Designing a minibinder against a PaaI family thioesterase from Lactobacillaceae

Target sequence: MDLIKYLGIETIELTAQKVRLRLAVTPQVSQPAGLVHGGINCVLAETAASLGASYQLDKNQQAVGSQINTSHLCAVRQGWLWVQATPVRQGRRQEVWIARTYQKSPAETTSLSTVTLSIINST

Starting binder: SEEEEVRRAVRLLLPRYARIFRQFGYDPAEGTWSIEYRPSDGSGAAATLEFRSPDGQRLSVTVPESEVARLR

In silico complex, binder last:
Amino acid sequence: MDLIKYLGIETIELTAQKVRLRLAVTPQVSQPAGLVHGGINCVLAETAASLGASYQLDKNQQAVGSQINTSHLCAVRQGWLWVQATPVRQGRRQEVWIARTYQKSPAETTSLSTVTLSIINST
Amino acid sequence: SEEEEVRRAVRLLLPRYARIFRQFGYDPAEGTWSIEYRPSDGSGAAATLEFRSPDGQRLSVTVPESEVARLR
């Protein structure tokens, strides 16, 4: 099963310079205490960065995540959880993106991630 | 018209979206794409591009005014 489809991640905006995704908070993404599992922030961040890095690539290239660092800043219980990702560096073999999760606006960040992607040929 | 220009710009982006979303398990040949024009009202959105598959997969992406302007 594709994790993006399984979690119900919706793509709201996708360009080379900005990606926005969201998911509905359901028990499927929650830990036993009723809060969204922190790993969901990581999934949103990596997915957003991967989509953005893929936007300008040729069909025989792929962006593959090689590192993620996430700080979980605020608990999330219900509603919609958004991510916005923007690039820091888009090199020939490597891209680095910053991703922020939020519920109201990116300025009210619930988690902050850096995502490093390797650009590889998919022959 | 403005709507016609927006729809044309979104159609130019459609192969790119289809390629990317195929990497994430959406088969563009197995469904339909539709374009919903969103008149400029200060929201920053120009259109919504929607995909629907026969098996109930859905994807919706907003195309910002800045992307449409870049393609003009």

All structures and outcomes here were computed, and none was confirmed by experiment.

1. The mutations R19->Y + I20->Q had a predicted consequence for complex formation: a loss. In the parent's first helix, R19 hydrogen-bonded to the backbone of target S54, Y55 and L57 and lay against K59, while I20 rested on target L14, S54 and Y55. The candidate could not be placed reliably. Losing arginine's several donors or putting an amide on a largely nonpolar patch could each have been responsible.

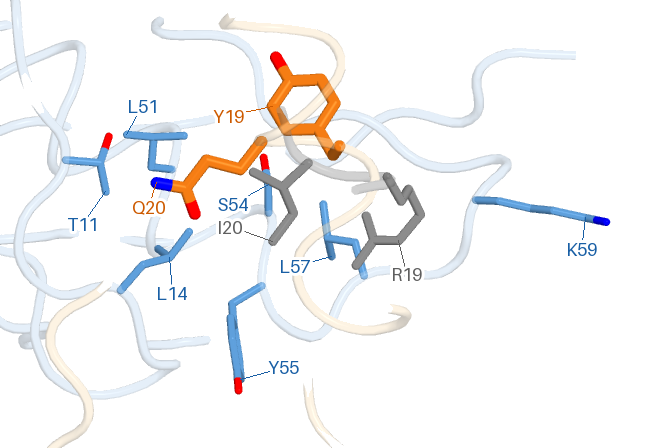
R19->Y + I20->Q laid onto the parent's pose near target L14, S54, Y55 and L57, with old side chains gray, new ones orange and target residues blue. These views use one predicted model apiece and draw its polar contacts as dashes; the discussion ignores those that don't recur across predictions.

2. The change was V61->L, and the binder's predicted hold was neither tighter nor looser. On the third strand, V61 touched target T11, and the longer leucine reached I12 as well. The extra contact brought no evident benefit, and the parent was kept.

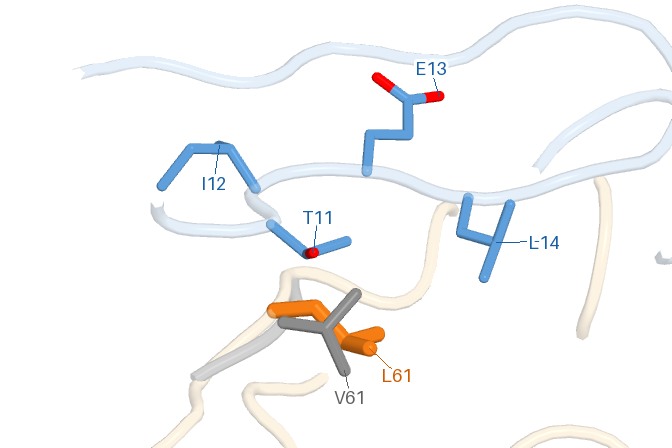
V61->L beside target T11, I12, E13 and L14.

3. The R16->S + T62->V candidate was predicted to bind less tightly than the parent, and its placement was uncertain. R16, in the first helix, had lain against target Y55 and hydrogen-bonded to its backbone. T62 had bonded to target I12 through main-chain atoms, which valine also has. The much shorter serine was therefore the likelier cause, although neither mutation was tested alone.

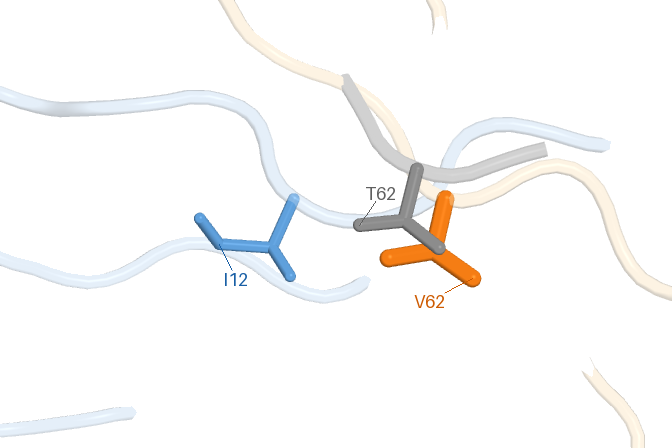
T62->V beside target I12.

4. Under F21->M + G25->E, interaction with the target was predicted to be disfavoured. The ring of F21, in the first helix, had covered target T11 and L14, while loop residue G25 only grazed target D2 and K5. No dependable arrangement emerged. Methionine may have replaced the flat ring poorly, or the loop may have needed glycine's freedom.

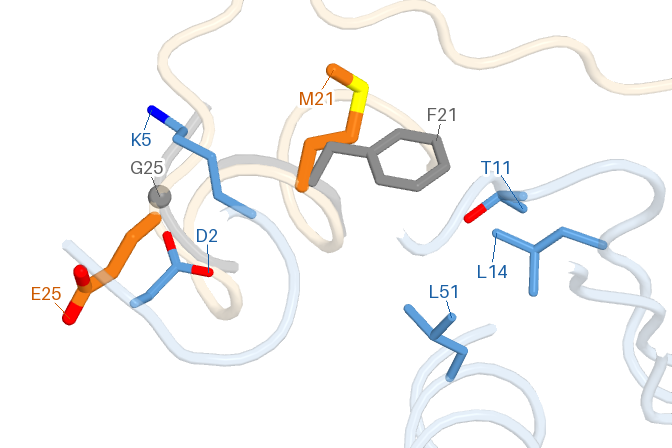
F21->M + G25->E near target D2, K5, T11 and L14.

5. For R19->E + I20->L, the predicted result was a loss in complex formation, with no convincing bound structure. Glutamate could not donate the hydrogen bonds that R19 had made to the target backbone. Leucine preserved the nonpolar character of I20 but moved its branch point, possibly spoiling the fit against target L14 and Y55.

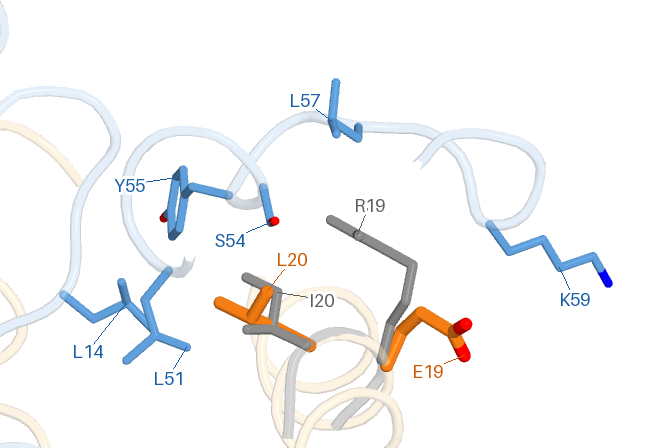
R19->E + I20->L near target L14, S54, Y55, L57 and K59.

6. The change was L13->Y + Y26->K + S60->D + E67->F, and the predicted hold was looser. Binder L13, Y26 and S60 had only brushed the target, at Y55, K5 and T11/I12 respectively. E67, in the second helix, had touched target T15 and hydrogen-bonded to Y55. Phenylalanine could not keep that bond, but with so many mutations and no trustworthy pose, the cause remained open.

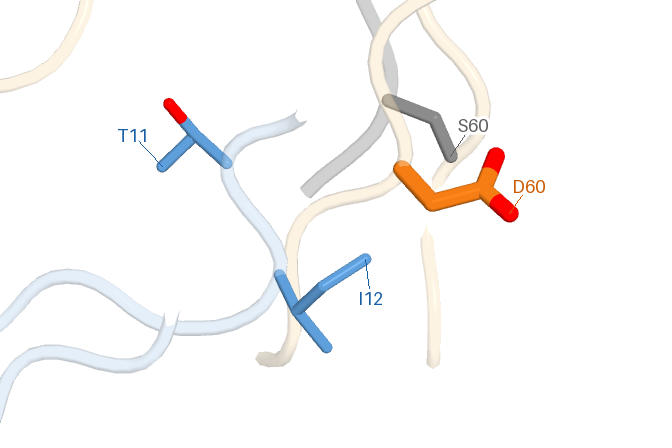
S60->D laid onto the parent's pose beside target T11 and I12.

7. The Y26->K + E67->L candidate was expected to bind less tightly than the parent, and its position on the target was unresolved. Leucine removed the carboxylate with which E67 had bonded to target Y55. Lysine at loop position 26 also introduced a positive charge near target K5, so repulsion may have contributed.

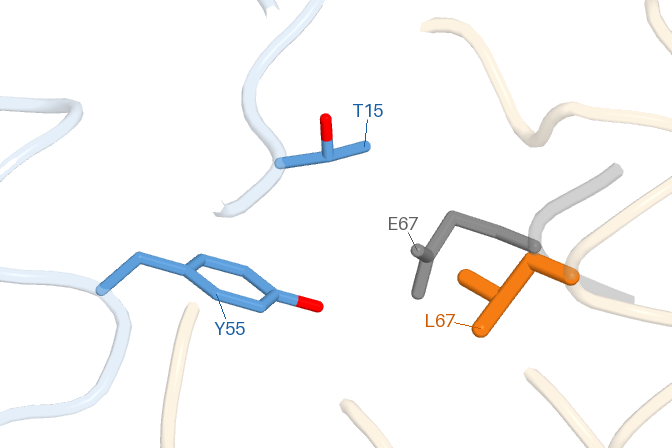
E67->L laid onto the parent's pose beside target T15 and Y55.

8. With R19->A + Y26->M, interaction was predicted to be disfavoured. Alanine was too short to reach the target backbone around S54 to L57 and had no side-chain donors, while methionine replaced a ring that only skimmed target K5. The complex was poorly defined, but the lost arginine seemed the stronger explanation.

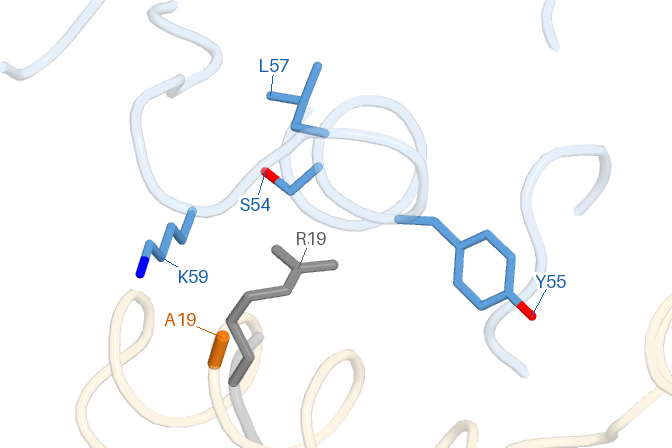
R19->A near target S54, Y55, L57 and K59.

9. The mutation E67->F had a predicted consequence for complex formation: a loss. No reliable pose was found, and this time a single substitution was responsible. A bulky nonpolar ring apparently could not stand in for a glutamate that lay against target T15 and accepted a hydrogen bond from Y55.

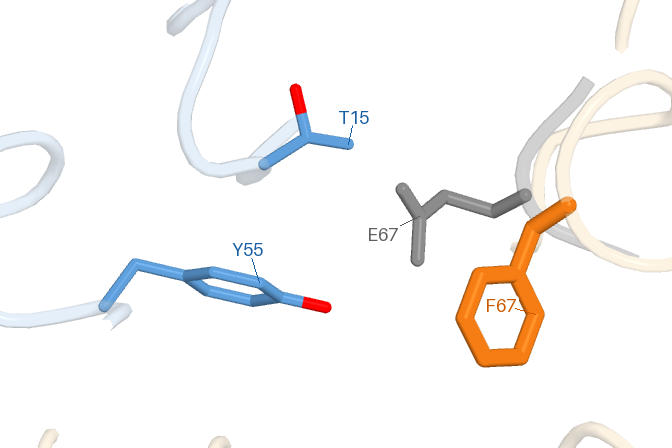
E67->F laid onto the parent's pose beside target T15 and Y55.

10. The change was G25->R, and the predicted hold was looser, with the binding position left in doubt. The glycine's faint contacts with target D2 and K5 did not explain this. Arginine might have crowded the site or strained the loop, since glycine can adopt backbone angles that are costly for other residues.

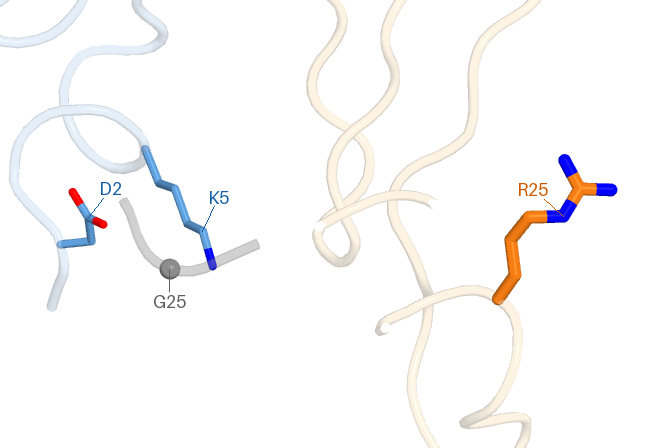
G25->R laid onto the parent's pose near target D2 and K5.

11. The L13->Y + R19->K + I20->V + G25->V candidate was predicted to bind less tightly than the parent and could not be positioned with confidence. Lysine kept the charge of R19 but lacked the broad guanidinium group that had bridged the target backbone. The other mutations enlarged a marginal contact with target Y55, shortened a side chain facing target L14 and replaced the loop glycine. Their effects could not be separated.

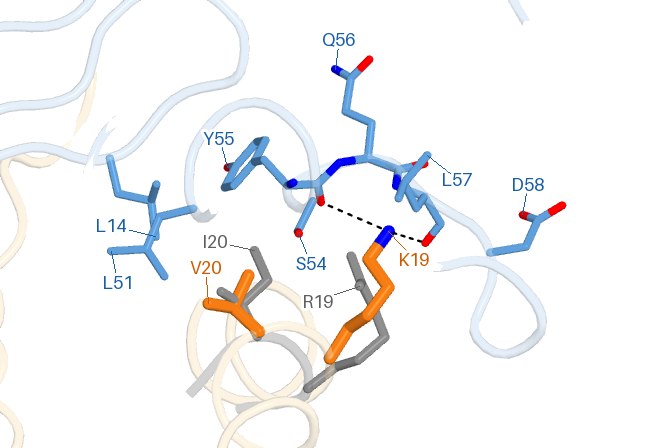
R19->K + I20->V near target L14, S54, Y55 and L57.

12. Under R19->L + F24->I + S60->D + P64->R, interaction was predicted to be disfavoured, and no credible pose resulted. Besides removing the hydrogen bonds of R19, this set took away the first-helix ring of F24, which had nestled against target I4, S50 and L51. It also replaced P64, which had met target T15, and added charge near target T11 and I12. Any of these could have mattered.

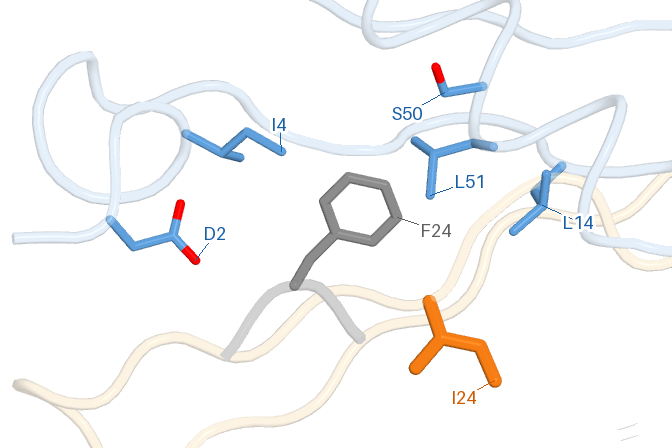
F24->I laid onto the parent's pose near target I4, S50 and L51.

13. For I20->V + A29->S + V61->L + T62->I, the predicted result was a large gain in complex formation, and this candidate became the parent. V20 still rested on target S54 and Y55 but no longer on L14. L61 touched target I12 in place of T11, and I62 kept the main-chain bond to I12. Loop position 29 had no lasting target contact before or after. Isoleucine suits a strand and may have steadied that pairing, but the contacts did not explain so large a gain, and no single mutation could be credited. V61->L had been neutral alone, and I20->V had also appeared in the losing candidate 11.

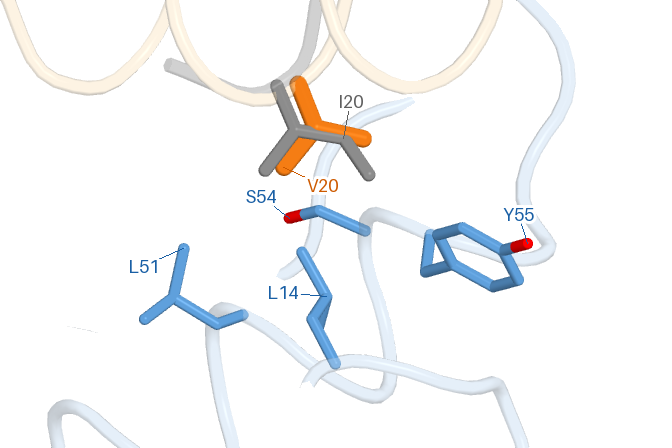
I20->V near target L14, L51, S54 and Y55.

14. The change was V63->I, and the predicted hold was tighter, so it was carried forward. Neither residue at this third-strand position made persistent contact with the target. The added carbon may have improved packing within the binder, indirectly supporting its neighbours I62 and P64 at the interface.

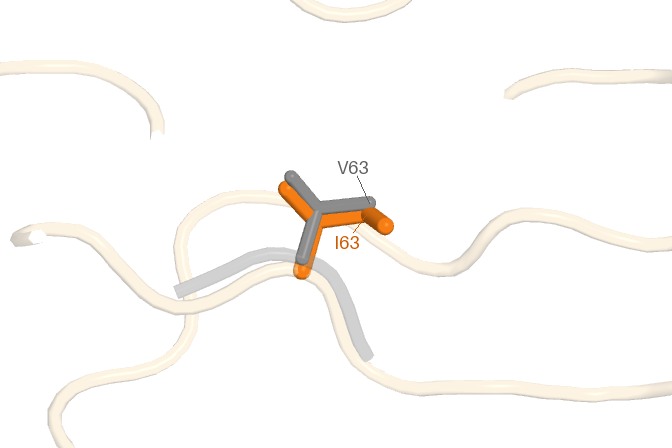
V63->I, with no target residue close enough to be drawn.

15. The L13->A + Y17->F + R19->Y + Q23->M candidate was predicted to bind far less tightly than the parent, with no dependable placement. All the mutations lay in the first helix. Y17 had touched target L14 and Y55 and hydrogen-bonded to the L14 backbone, while R19 now bonded to the backbone of target S54 and L57. Removing the hydroxyl and the guanidinium together plausibly cost these anchors. Binder L13 and Q23 had made only glancing contacts.

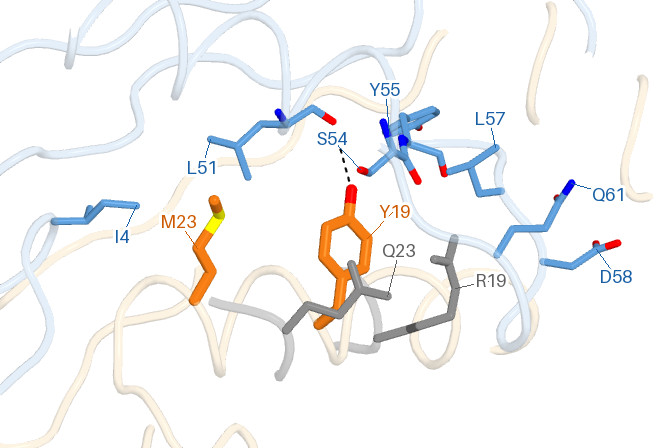
R19->Y + Q23->M near target S54, Y55, L57 and Q61.

16. With V20->L + F21->H + Q23->R + E67->K, interaction was predicted to be strongly disfavoured, and the complex was left ill-defined. Leucine added bulk against target S54 and Y55, histidine made the ring over target T11 and L14 polar, and arginine added charge near target Q61. Lysine could not accept the hydrogen bond from target Y55. The last fitted earlier losses at position 67, though it was not isolated here.

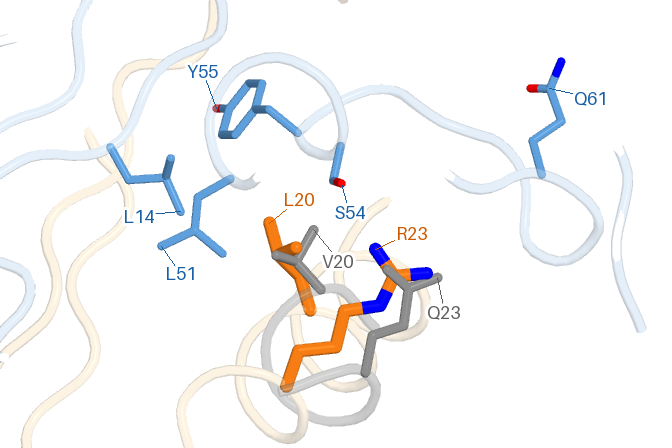
V20->L + Q23->R near target S54, Y55 and Q61.

17. The mutations F21->D + F24->H had a predicted consequence for complex formation: a large loss. The parent's phenylalanines had covered target T11 and L14 on one side and I4, S50 and L51 on the other. No reliable pose remained, probably because burying a carboxylate and a polar ring against this largely nonpolar surface would cost their hydration with little in return.

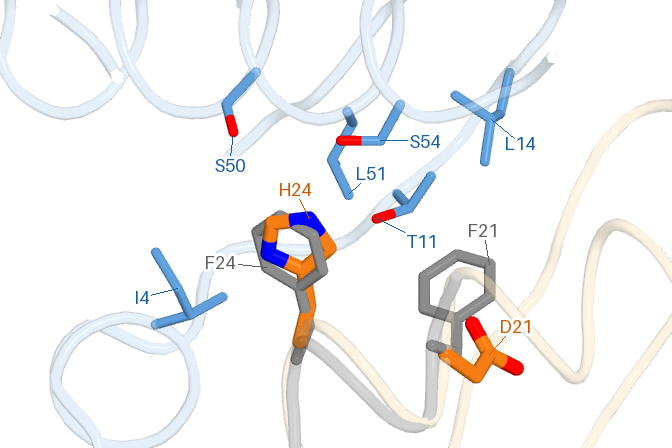
F21->D + F24->H near target I4, T11, L14, S50 and L51.

18. The change was E30->S + A45->I, and the predicted hold was tighter, making this candidate the parent. Both positions lay in loops, with no sustained target contact before or after. Binder I62, however, gained a contact with target E13. A small adjustment of the fold may have brought the strand closer, though which mutation mattered was unknown.

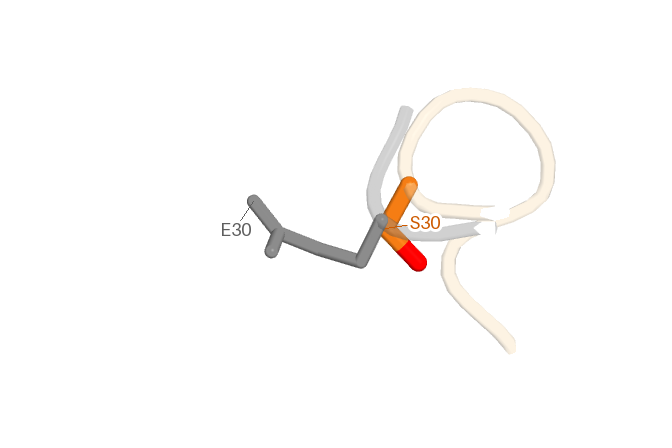
E30->S, with no target residue close enough to be drawn.

19. Taken alone, E67->R was predicted to make the binder hold the target far less tightly, and its pose was uncertain. Arginine reversed the charge and put a longer hydrogen-bond donor where glutamate had met target T15 and Y55. Together with E67->F, this suggested that the site needed an acceptor, which neither bulk nor positive charge could replace.

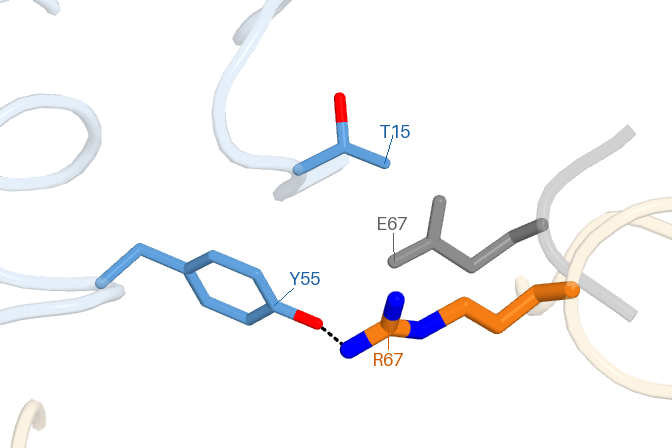
E67->R near target T15 and Y55.

The best design was candidate 18, carrying I20->V + A29->S + E30->S + A45->I + V61->L + T62->I + V63->I. It was predicted to bind far better than the start, with a confidently modelled interface.

Final binder: SEEEEVRRAVRLLLPRYARVFRQFGYDPSSGTWSIEYRPSDGSGIAATLEFRSPDGQRLSLIIPESEVARLR

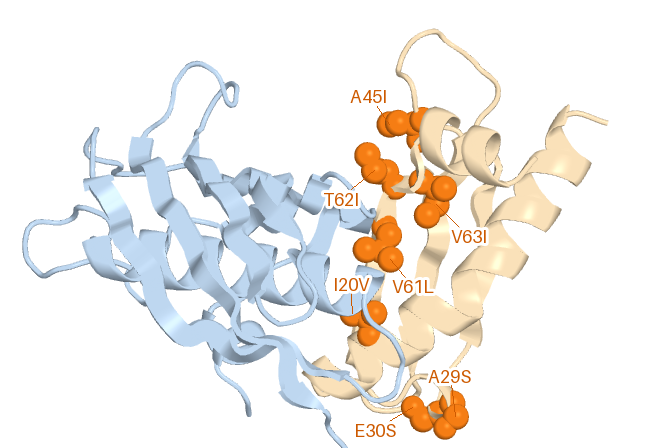
The final complex, with the target pale blue, the binder pale orange and side chains that differ from the start as orange spheres.

The predictions favoured a binder whose first helix combined polar anchors with nonpolar packing. Binder R16, Y17 and R19 hydrogen-bonded to the target backbone, at Y55, L14 and S54/L57 respectively. Compact V20 met target S54 and Y55, while aromatic F21 and F24 covered target I4, T11, L14, S50 and L51. Along the third strand, binder I62 paired with the backbone of target I12 and touched E13, flanked by L61 on target T11 and P64 on target T15. Binder Y26 lay against target K5, and E67 supplied an acceptor for target Y55.

The clearest things to avoid were an aromatic or positive residue at binder position 67, arginine in place of G25, and polar replacements for the phenylalanine pair. Every candidate that replaced R16, Y17 or R19 also fared worse, though always alongside other mutations. The predicted gains came from keeping those anchors while making modest changes to the strand, position 20 and loops away from the target.